The chemical problem at this site on an MFS transporter from Mycobacterium sp. is that aromatic and aliphatic side chains lie among arginines, lysines and several acidic residues. A binder has to cover the greasy parts of these helices and loops without burying a charge that has no partner.

Target sequence: VRYQVPAESLHDFMEAMTAVRQSRLRTGGHSWRLYHSAGQPDTFLERFTVGSWTEFERQRTERWLEYDTYGIKKAISFTVDRDRMYEYFLALRIRR

Starting antibody Fv: VH: QVQLVESGAEVKKPGSSVKVSCKASGGIFSNYGFSWVRQAPGQGPEWMGGILPFFKAAKYAPKFQGRVTITADDFAGTVYMELSSLRSEDTAMYYCAKGLDPEFFDDLDVWGKGTTVTVSS VL: QSVLTQPPSVSAAPGQKVTISCSGSSSNIGKNFVSWYQQLPGTAPKLLIYDDNKRASGIPDRFSGSKSGTSATLGITGLQTGDEADYYCGTLGGSGVVTLVFGGGTKLTVL

The predicted pose of the binder on its target:
């Protein structure tokens, strides 16, 4: 998930992302990280991994709570671009 | 820019079902949440339910739970709403609308022109 | 009976200011963001305000939103005859299931 966060909102955004992390992990995600773009100072990338496509769909159909909705909406209220999207990547195995 | 076009107006008998389609064009279909909102003559809007196509997750207002089914076809870029066990009070304008974000179906920034469903005996 | 309560009507002369209230509860407005919609006669609703006070794309700055506690307010300055419409507040509400709820609407007449 990619976010655009102005500098004046950064502290509040970072604080709100604690609840987002908890929601992602509780609903079946793992290996959660938040990155700051080195080249675009207002751009942030949230990355987390789910075990399968079925587990990803269960995140919203079976595991989602009212609290998760309010927490994520709070975080995105500090962004300037609501036209963001999820991107999916399949893990590749690289032999060692 | 996204545009939403509902299927044509329908006249139905009580006890039957109706399925309305909403074709989305422009933008990326999975980037948005979609809602179905109806409005009876002289009344305010009433949210029926919504879908997050990215997650294949649908939610329904308690009033319509068990009578409404919302689905999406990502390849066709189309959202569907099916309302069963129709009654005369279901006569209304039915809108599809899109939200700003793939995780939510509120903040409805683009609306279709609506389609009329008339339920008469 | 609407979960969100709005006055049924308001009126003012061209060039004046009006406010439209939306009263809710701690389970909706008190913990979530409010949006406002304009519905011109014979048309679909149009998003004016989201996240309590942010204008949607293309909305002039004479439209404003605010929230205090469980109540939200839409402000319109420099009234024009083209502003004559129905206005609805909306928010996420919940009692276990997060749903979208609308106010009953306010008819604005520009005299």
């Amino acid at each position: 998930v990619r976010y655009q966060v102005p500098a004046e909102s950064l502290h509040d955004f970072m604080e709100a992302m604690t609840a987002v992390r908890q929601s992602r992990l509780r609903t079946g995600g793992h290996s959660w990280r938040l990155y700051h773009s080195a080249g675009q100072p207002d751009t942030f990338l949230e990355r987390f991994t789910v075990g399968s496509w079925t587990e990803f769909e269960r995140q919203r159909t079976e595991r989602w709570l009212e609290y998760d909705t309010y927490g994520i909406k709070k975080a995105i209220s500090f962004t300037v671009d609501r036209d963001r999207m999820y991107e999916y990547f399949l893990a590749l195995r690289i032999r060692r | 820019q996204v545009q939403l076009v509902e299927s044509g107006a329908e006249v139905k008998k009580p006890g039957s079902s109706v399925k309305v389609s909403c074709k989305a064009s422009g933008g990326i279909f999975s980037n948005y949440g979609f809602s179905w909102v109806r409005q009876a003559p002289g009344q305010g809007p009433e949210w029926m339910g919504g879908i997050l196509p990215f997650f294949k997750a649908a939610k329904y207002a308690p009033k319509f739970q068990g009578r409404v089914t919302i689905t999406a076809d990502d390849f066709a870029g189309t959202v569907y709403m099916e309302l069963s066990s129709l009654r005369s009070e279901d006569t209304a304008m039915y809108y599809c609308a899109k939200g700003l974000d793939p995780e939510f179906f509120d903040d409805l920034d683009v609306w279709g022109k609506g389609t009329t469903v008339t339920v008469s005996s | 009976q609407s979960v969100l309560t709005q006055p049924p009507s308001v009126s003012a002369a061209p060039g004046q200011k009006v406010t439209i209230s939306c009263s809710g509860s701690s389970s909706n407005i008190g913990k979530n963001f409010v949006s406002w919609y304009q519905q011109l006669p014979g048309t679909a609703p149009k998003l004016l305000i989201y996240d309590d006070n942010k204008r949607a794309s293309g909305i002039p700055d004479r439209f404003s939103g605010s929230k205090s506690g469980t109540s939200a307010t839409l402000g319109i300055t420099g009234l024009q005859t083209g502003d004559e419409a129905d206005y609805y507040c909306g928010t996420l509400g919940g009692s276990g299931v997060v749903t979208l709820v609308f106010g009953g609407g306010t008819k604005l007449t520009v005299l």

All structures and binding outcomes here are computational estimates, and none has been measured. Binder residues carry H: or L: for the heavy or light chain, and target residues have no prefix. Numbering is sequential along each chain.

## Step 1: L:V97I

The starting design is the first running best. Its L:Val97, in CDR-L3, has no lasting contact with the target. With isoleucine there, the design ranks about the same. The new side chain finds no partner either, so the extra carbon probably has nothing to bury against, and valine stays.

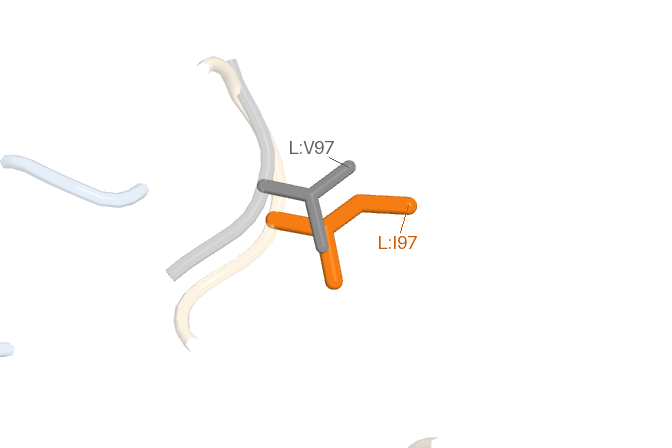
L:V97I has no target residue near enough to draw; close-ups show the old side chain in gray, the new one in orange and target residues in blue. Here and below, any dashes link polar atoms that lie close in one sampled model; some don't hold up in repeat predictions, and the text doesn't count them.

## Step 2: H:D106G, L:L92Y and L:G93A

H:Asp106 in CDR-H3 forms a salt bridge with Lys73. In CDR-L3, L:Leu92 leans on that same lysine, while L:Gly93 has no steady partner. The combination scores level with the running best and is set aside.

H:Gly106 gives up the bridge, L:Tyr92 only grazes Lys73, and L:Ala93 stays unengaged. Among other rearrangements, H:Asp101 now pairs with Lys73, which may make up for the missing acid.

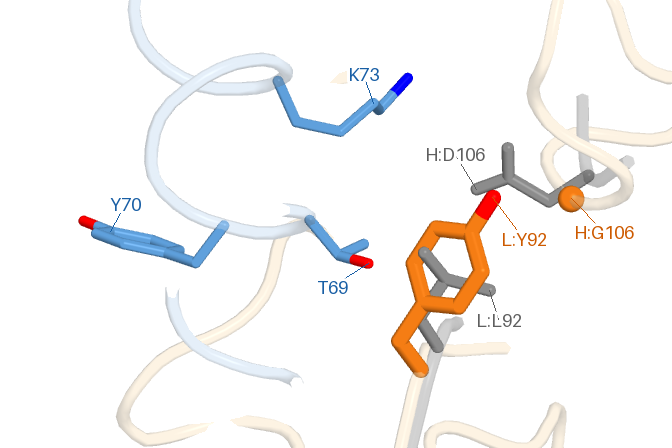
L:L92Y and H:D106G are shown with Thr69, Tyr70 and Lys73.

## Step 3: H:D101E

This replacement lengthens a CDR-H3 acid that pairs with Arg84. Predicted binding is essentially unchanged, so aspartate stays. Glutamate keeps Arg84, adds a bridge to Arg82 and rests against Ile76. The cost of ordering and desolvating a longer side chain may offset those additions.

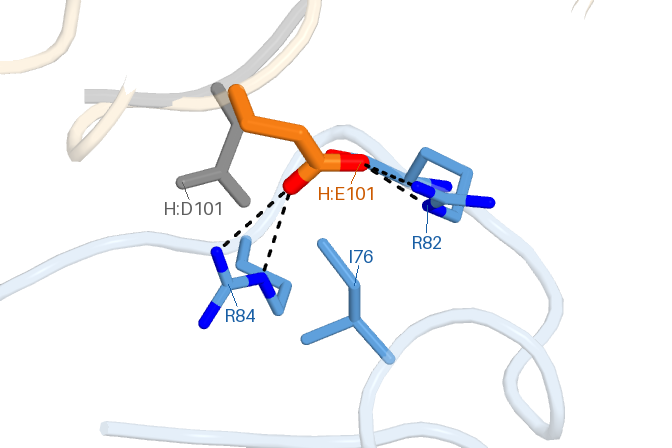
H:D101E is shown with Ile76, Arg82 and Arg84.

## Step 4: H:K59V

H:Lys59 in CDR-H2 makes no consistent contact. Valine is expected neither to help nor to hurt, and is not kept. It also fails to engage the target, which suggests that neither charge nor length matters much here in this pose.

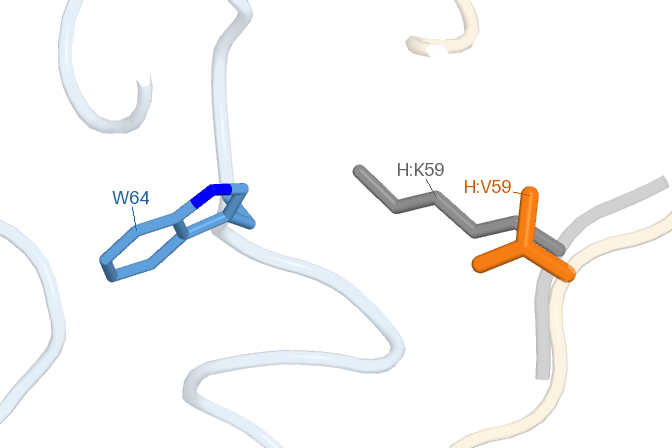
H:K59V is shown with Trp64.

## Step 5: H:F55Y

H:Phe55 in CDR-H2 lies against Phe56 and Arg60. The tyrosine variant ranks alongside the running best, which stands. Its ring keeps both partners and its hydroxyl hydrogen-bonds to Arg24. Such a bond replaces bonds to water, so the net gain can be negligible.

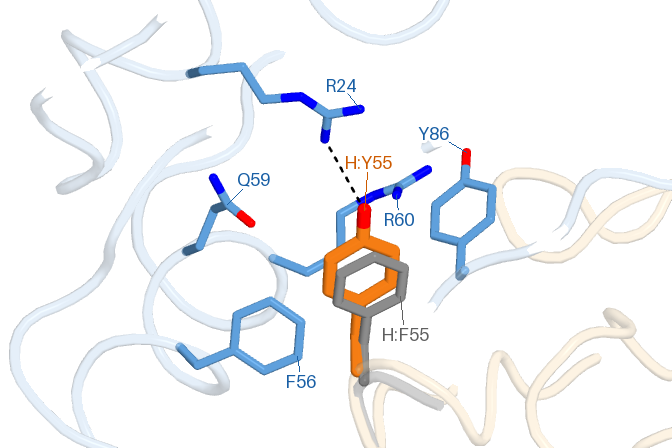
H:F55Y is shown with Arg24, Phe56, Gln59, Arg60 and Tyr86.

## Step 6: L:F33D

L:Phe33 in CDR-L1 covers Lys73, Lys74 and Ser77 on a target helix. The aspartate variant is a poorer predicted binder and is dropped.

It yields no reliable pose, so its contacts are unknown. An acid beside lysines looks attractive, but much of a lysine side chain is hydrocarbon. The ring probably shelters those stems in a way that a short carboxylate cannot.

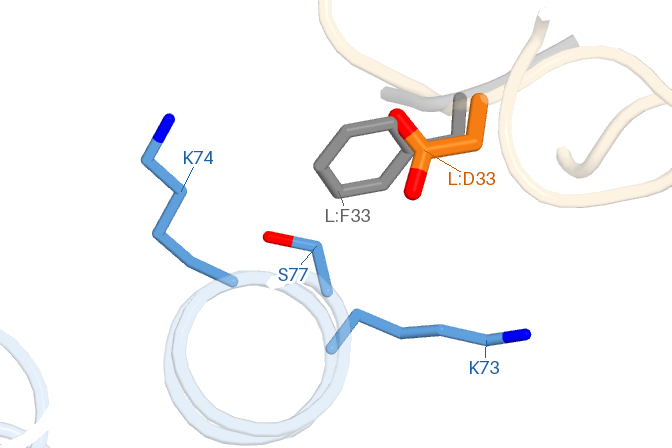
L:F33D is shown with Lys73, Lys74 and Ser77.

## Step 7: H:Y32H, H:F55Y and H:L100I

H:Tyr32 in CDR-H1 hydrogen-bonds to Asp83, H:Phe55 meets Phe56 and Arg60, and H:Leu100 in CDR-H3 touches Arg82. The ranking hardly moves, and none of these replacements carries forward.

H:His32 loses Asp83, while H:Tyr55 and H:Ile100 retain the old packing partners. The bond to Asp83 seems dispensable, although a new backbone bond from L:Gly96 to Glu66 could be masking a cost.

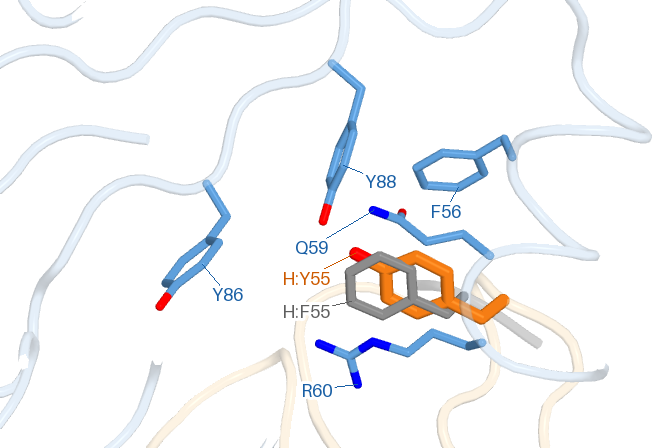
H:F55Y is shown with Phe56, Gln59, Arg60, Tyr86 and Tyr88.

## Step 8: H:F104I, L:L92I and L:G94V

H:Phe104 in CDR-H3 nestles among Thr69, Ile72, Lys73 and Ile76. In CDR-L3, L:Leu92 contacts Lys73 and L:Gly94 brushes Glu66. This variant is a comparable predicted binder, leaving the running best in place.

H:Ile104 holds only Lys73, L:Ile92 skims Glu66 and Thr69, and L:Val94 remains marginal. CDR-H2 meanwhile picks up Trp53 and Thr61, which may balance the thinner packing on the helix.

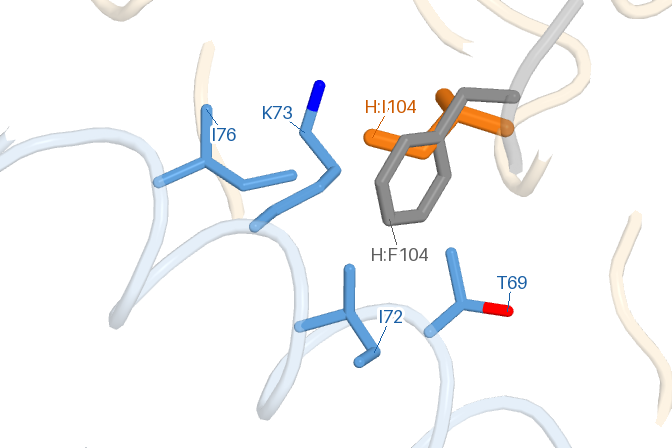
H:F104I is shown with Thr69, Ile72, Lys73 and Ile76.

## Step 9: L:D52N

L:Asp52 in CDR-L2 has no regular target partner. Neutralizing it has no clear effect on predicted binding, so it stays. Asparagine is equally uninvolved, and a salt bridge appearing elsewhere, between H:Glu103 and Arg84, brings no evident benefit.

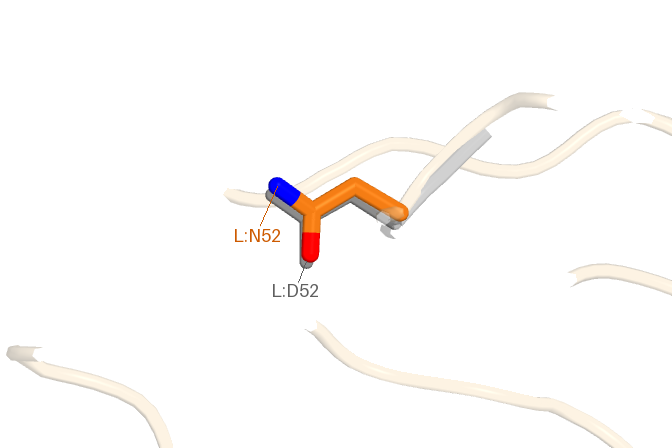
L:D52N is shown with no target residue close enough to draw.

## Step 10: H:I28F, L:Y50G and L:G93L

The framework residue L:Tyr50 lies against Arg82, whereas H:Ile28 in CDR-H1 and L:Gly93 in CDR-L3 lack steady contacts. Together the replacements score far below the running best and are discarded.

The variant cannot be placed on the target with confidence. Removing the tyrosine may cost both Arg82 packing and support for nearby loops, but added bulk at either other position could also distort a loop. The blame cannot be assigned to any one replacement.

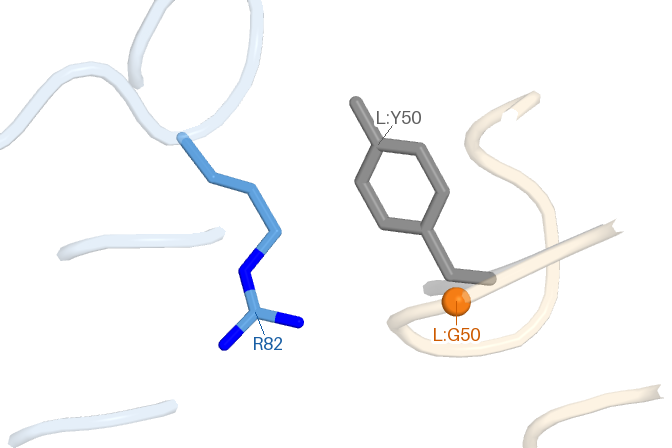
L:Y50G is shown with Arg82.

## Step 11: H:F54I

H:Phe54 in CDR-H2 sits against the aromatic cluster of Phe56, Tyr86 and Tyr88. Isoleucine is predicted to improve binding, and this design becomes the running best.

H:Ile54 keeps Phe56 and Tyr88 and trades Tyr86 for Trp53. A compact, branched side chain may fit among these rings more comfortably than another flat ring does.

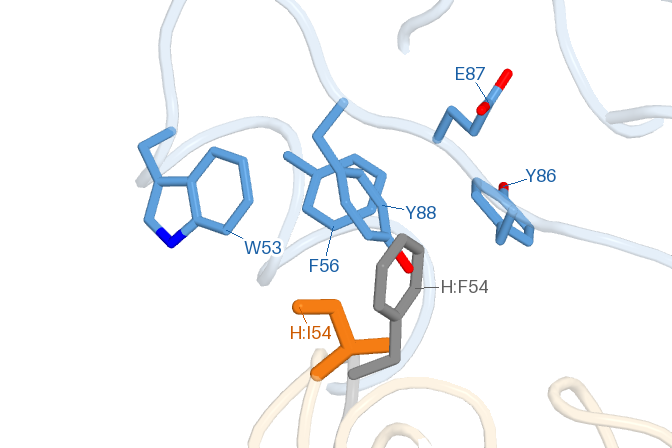
H:F54I is shown with Trp53, Phe56, Tyr86, Glu87 and Tyr88.

## Step 12: L:S95K

L:Ser95 in CDR-L3 has no persistent contact. Lysine scores about even with the running best and is not adopted. It just reaches Glu66 without forming a steady salt bridge, perhaps because it remains mobile and solvated.

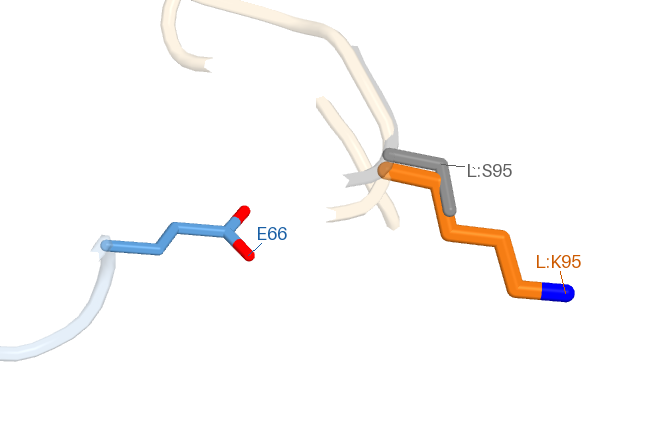
L:S95K is shown with Glu66.

## Step 13: H:S30R, H:D101E and L:D51S

H:Ser30 in CDR-H1 grazes Tyr88, and H:Asp101 lies against Arg84 in a salt bridge. L:Asp51 in CDR-L2 touches Ser77 and pairs with Arg82. The combination ranks better, and all three replacements join the running best.

H:Glu101 keeps the Arg84 bridge and reaches Ile76, while H:Arg30 and L:Ser51 have no steady partners. The pose shifts: H:Phe55 gains Trp53 and Tyr88, H:Ala57 moves from Arg60 to Thr61, H:Ile54 leaves Phe56 and H:Lys56 leaves Glu57. The benefit may come from this reseating. H:D101E alone is neutral on the starting design, and the credit here belongs to the set.

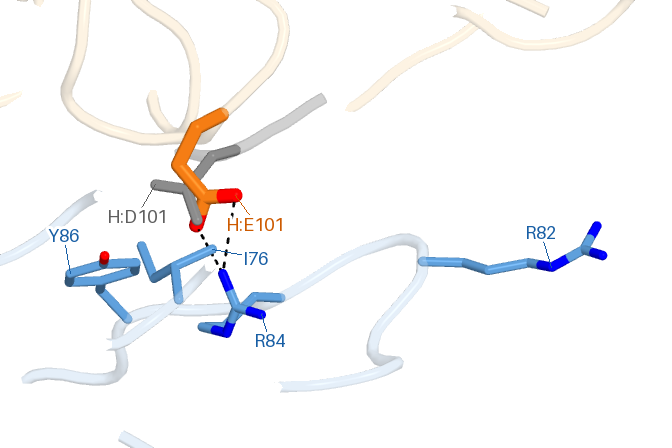
H:D101E is shown with Ile76, Arg82, Arg84 and Tyr86.

## Step 14: H:P102K

H:Pro102 in CDR-H3 rests on Tyr86. Lysine gives a better predicted binder and is carried forward.

H:Lys102 preserves the Tyr86 contact, forms a salt bridge with Asp83 and hydrogen-bonds to the backbone of Arg84. Both parts of the lysine appear useful, with the stem standing in for proline's hydrocarbon and the amine serving the polar target loop. Releasing proline's backbone constraint may contribute too.

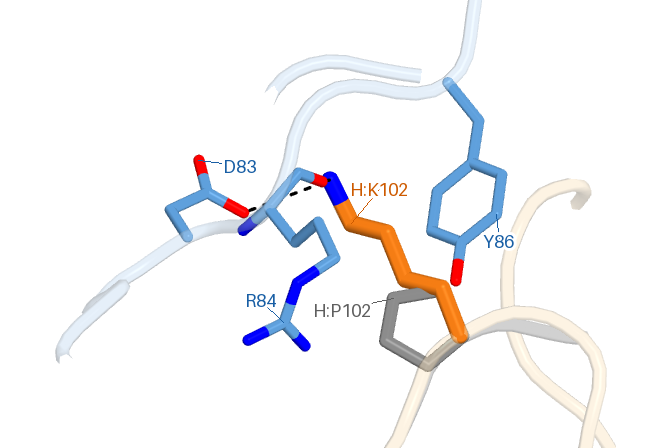
H:P102K is shown with Asp83, Arg84 and Tyr86.

## Step 15: H:E103R, H:D106Y and L:N32S

H:Glu103 in CDR-H3 lies against Tyr86 and Tyr88, hydrogen-bonds to the latter and makes a backbone hydrogen bond with Arg60. H:Asp106 pairs with Lys73, and L:Asn32 in CDR-L1 lightly contacts Glu66 and Tyr70. These replacements are predicted to impair binding severely and are rejected.

H:Arg103 still touches Tyr86 and bonds to Tyr88 but loses Arg60. H:Tyr106 meets Thr69 instead of Lys73, L:Ser32 skims Tyr70, and CDR-H2 loses contacts with Thr61. Removing acids and adding an arginine beside a basic surface is a plausible cause. Step 2 tolerates losing H:Asp106, which casts suspicion on H:E103R, but tyrosine is much bulkier than glycine and no replacement is isolated.

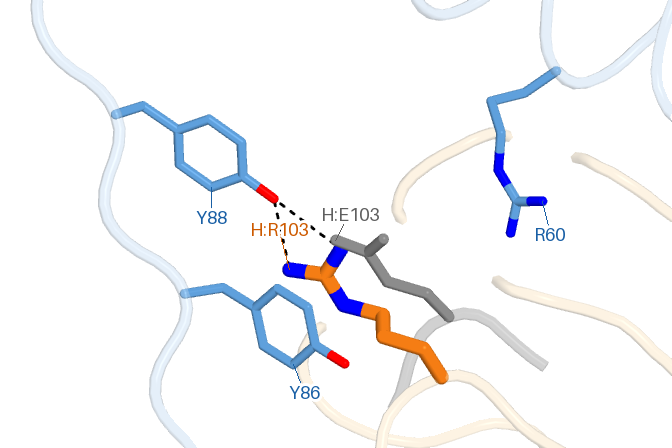
H:E103R is shown with Arg60, Tyr86 and Tyr88.

## Step 16: L:L92P

In the running best, L:Leu92 contacts Glu66 and Thr69. Proline ranks no differently, so leucine stays. H:Phe104 releases Trp64 as L:Val98 picks it up, and L:Pro92 retains only Glu66. Along with steps 2 and 8, this suggests a permissive position.

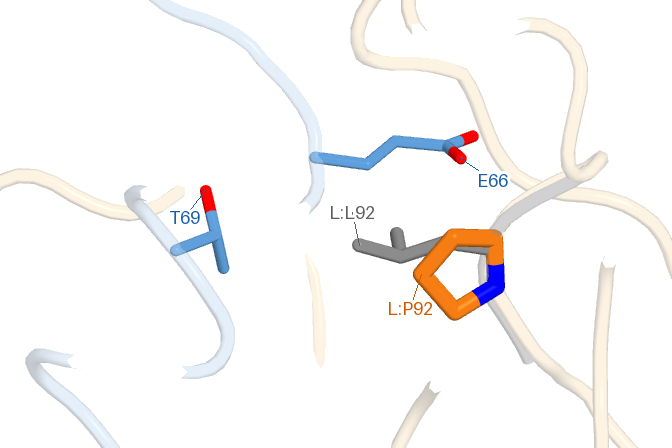
L:L92P is shown with Glu66 and Thr69.

## The overall best and what the target wants

The overall best is the step 14 design, carrying H:S30R, H:F54I, H:D101E, H:P102K and L:D51S. It ranks far better than the start, and its interface is predicted with confidence.

Final sequence: VH: QVQLVESGAEVKKPGSSVKVSCKASGGIFRNYGFSWVRQAPGQGPEWMGGILPIFKAAKYAPKFQGRVTITADDFAGTVYMELSSLRSEDTAMYYCAKGLEKEFFDDLDVWGKGTTVTVSS VL: QSVLTQPPSVSAAPGQKVTISCSGSSSNIGKNFVSWYQQLPGTAPKLLIYSDNKRASGIPDRFSGSKSGTSATLGITGLQTGDEADYYCGTLGGSGVVTLVFGGGTKLTVL

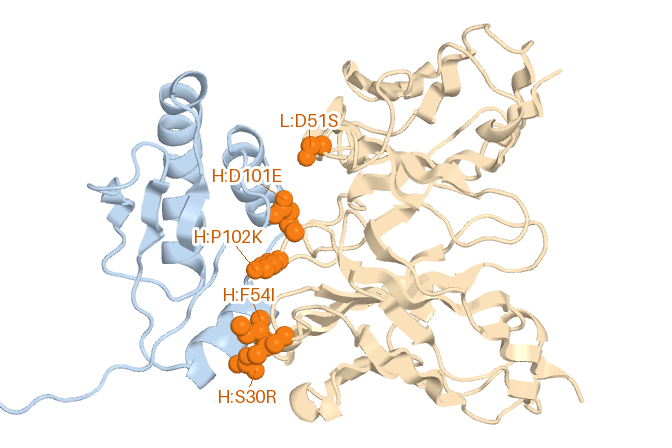
The whole final complex shows the target in pale blue and the binder in pale orange, with side chains that differ from the start as orange spheres.

The predictions favor hydrophobic CDR-H2 side chains against Trp53, Phe56 and Tyr88, with branched H:Ile54 beside aromatic H:Phe55. In CDR-H3 they favor charges matched to local partners: H:Glu101 for Arg84, H:Lys102 for Asp83, and H:Asp106 and H:Asp107 for Lys73. H:Glu103 spans Arg60, Tyr86 and Tyr88, while H:Phe104 covers the helix around Ile72, although isoleucine is tolerated there in combination.

On the light chain, the modelled interface uses the ring of L:Phe33 over Tyr70, Lys73 and Lys74. CDR-L3 holds Glu66 largely through backbone hydrogen bonds and seems less particular about side chains.

The predictions argue against trading L:Phe33 for a small acid. Less certainly, since the evidence comes from combinations, they also argue against stripping L:Tyr50 to glycine or reversing the charge of H:Glu103. An added polar contact is often neutral here, and the single replacements that are expected to help both keep nonpolar packing while changing its shape or adding a well-placed charge.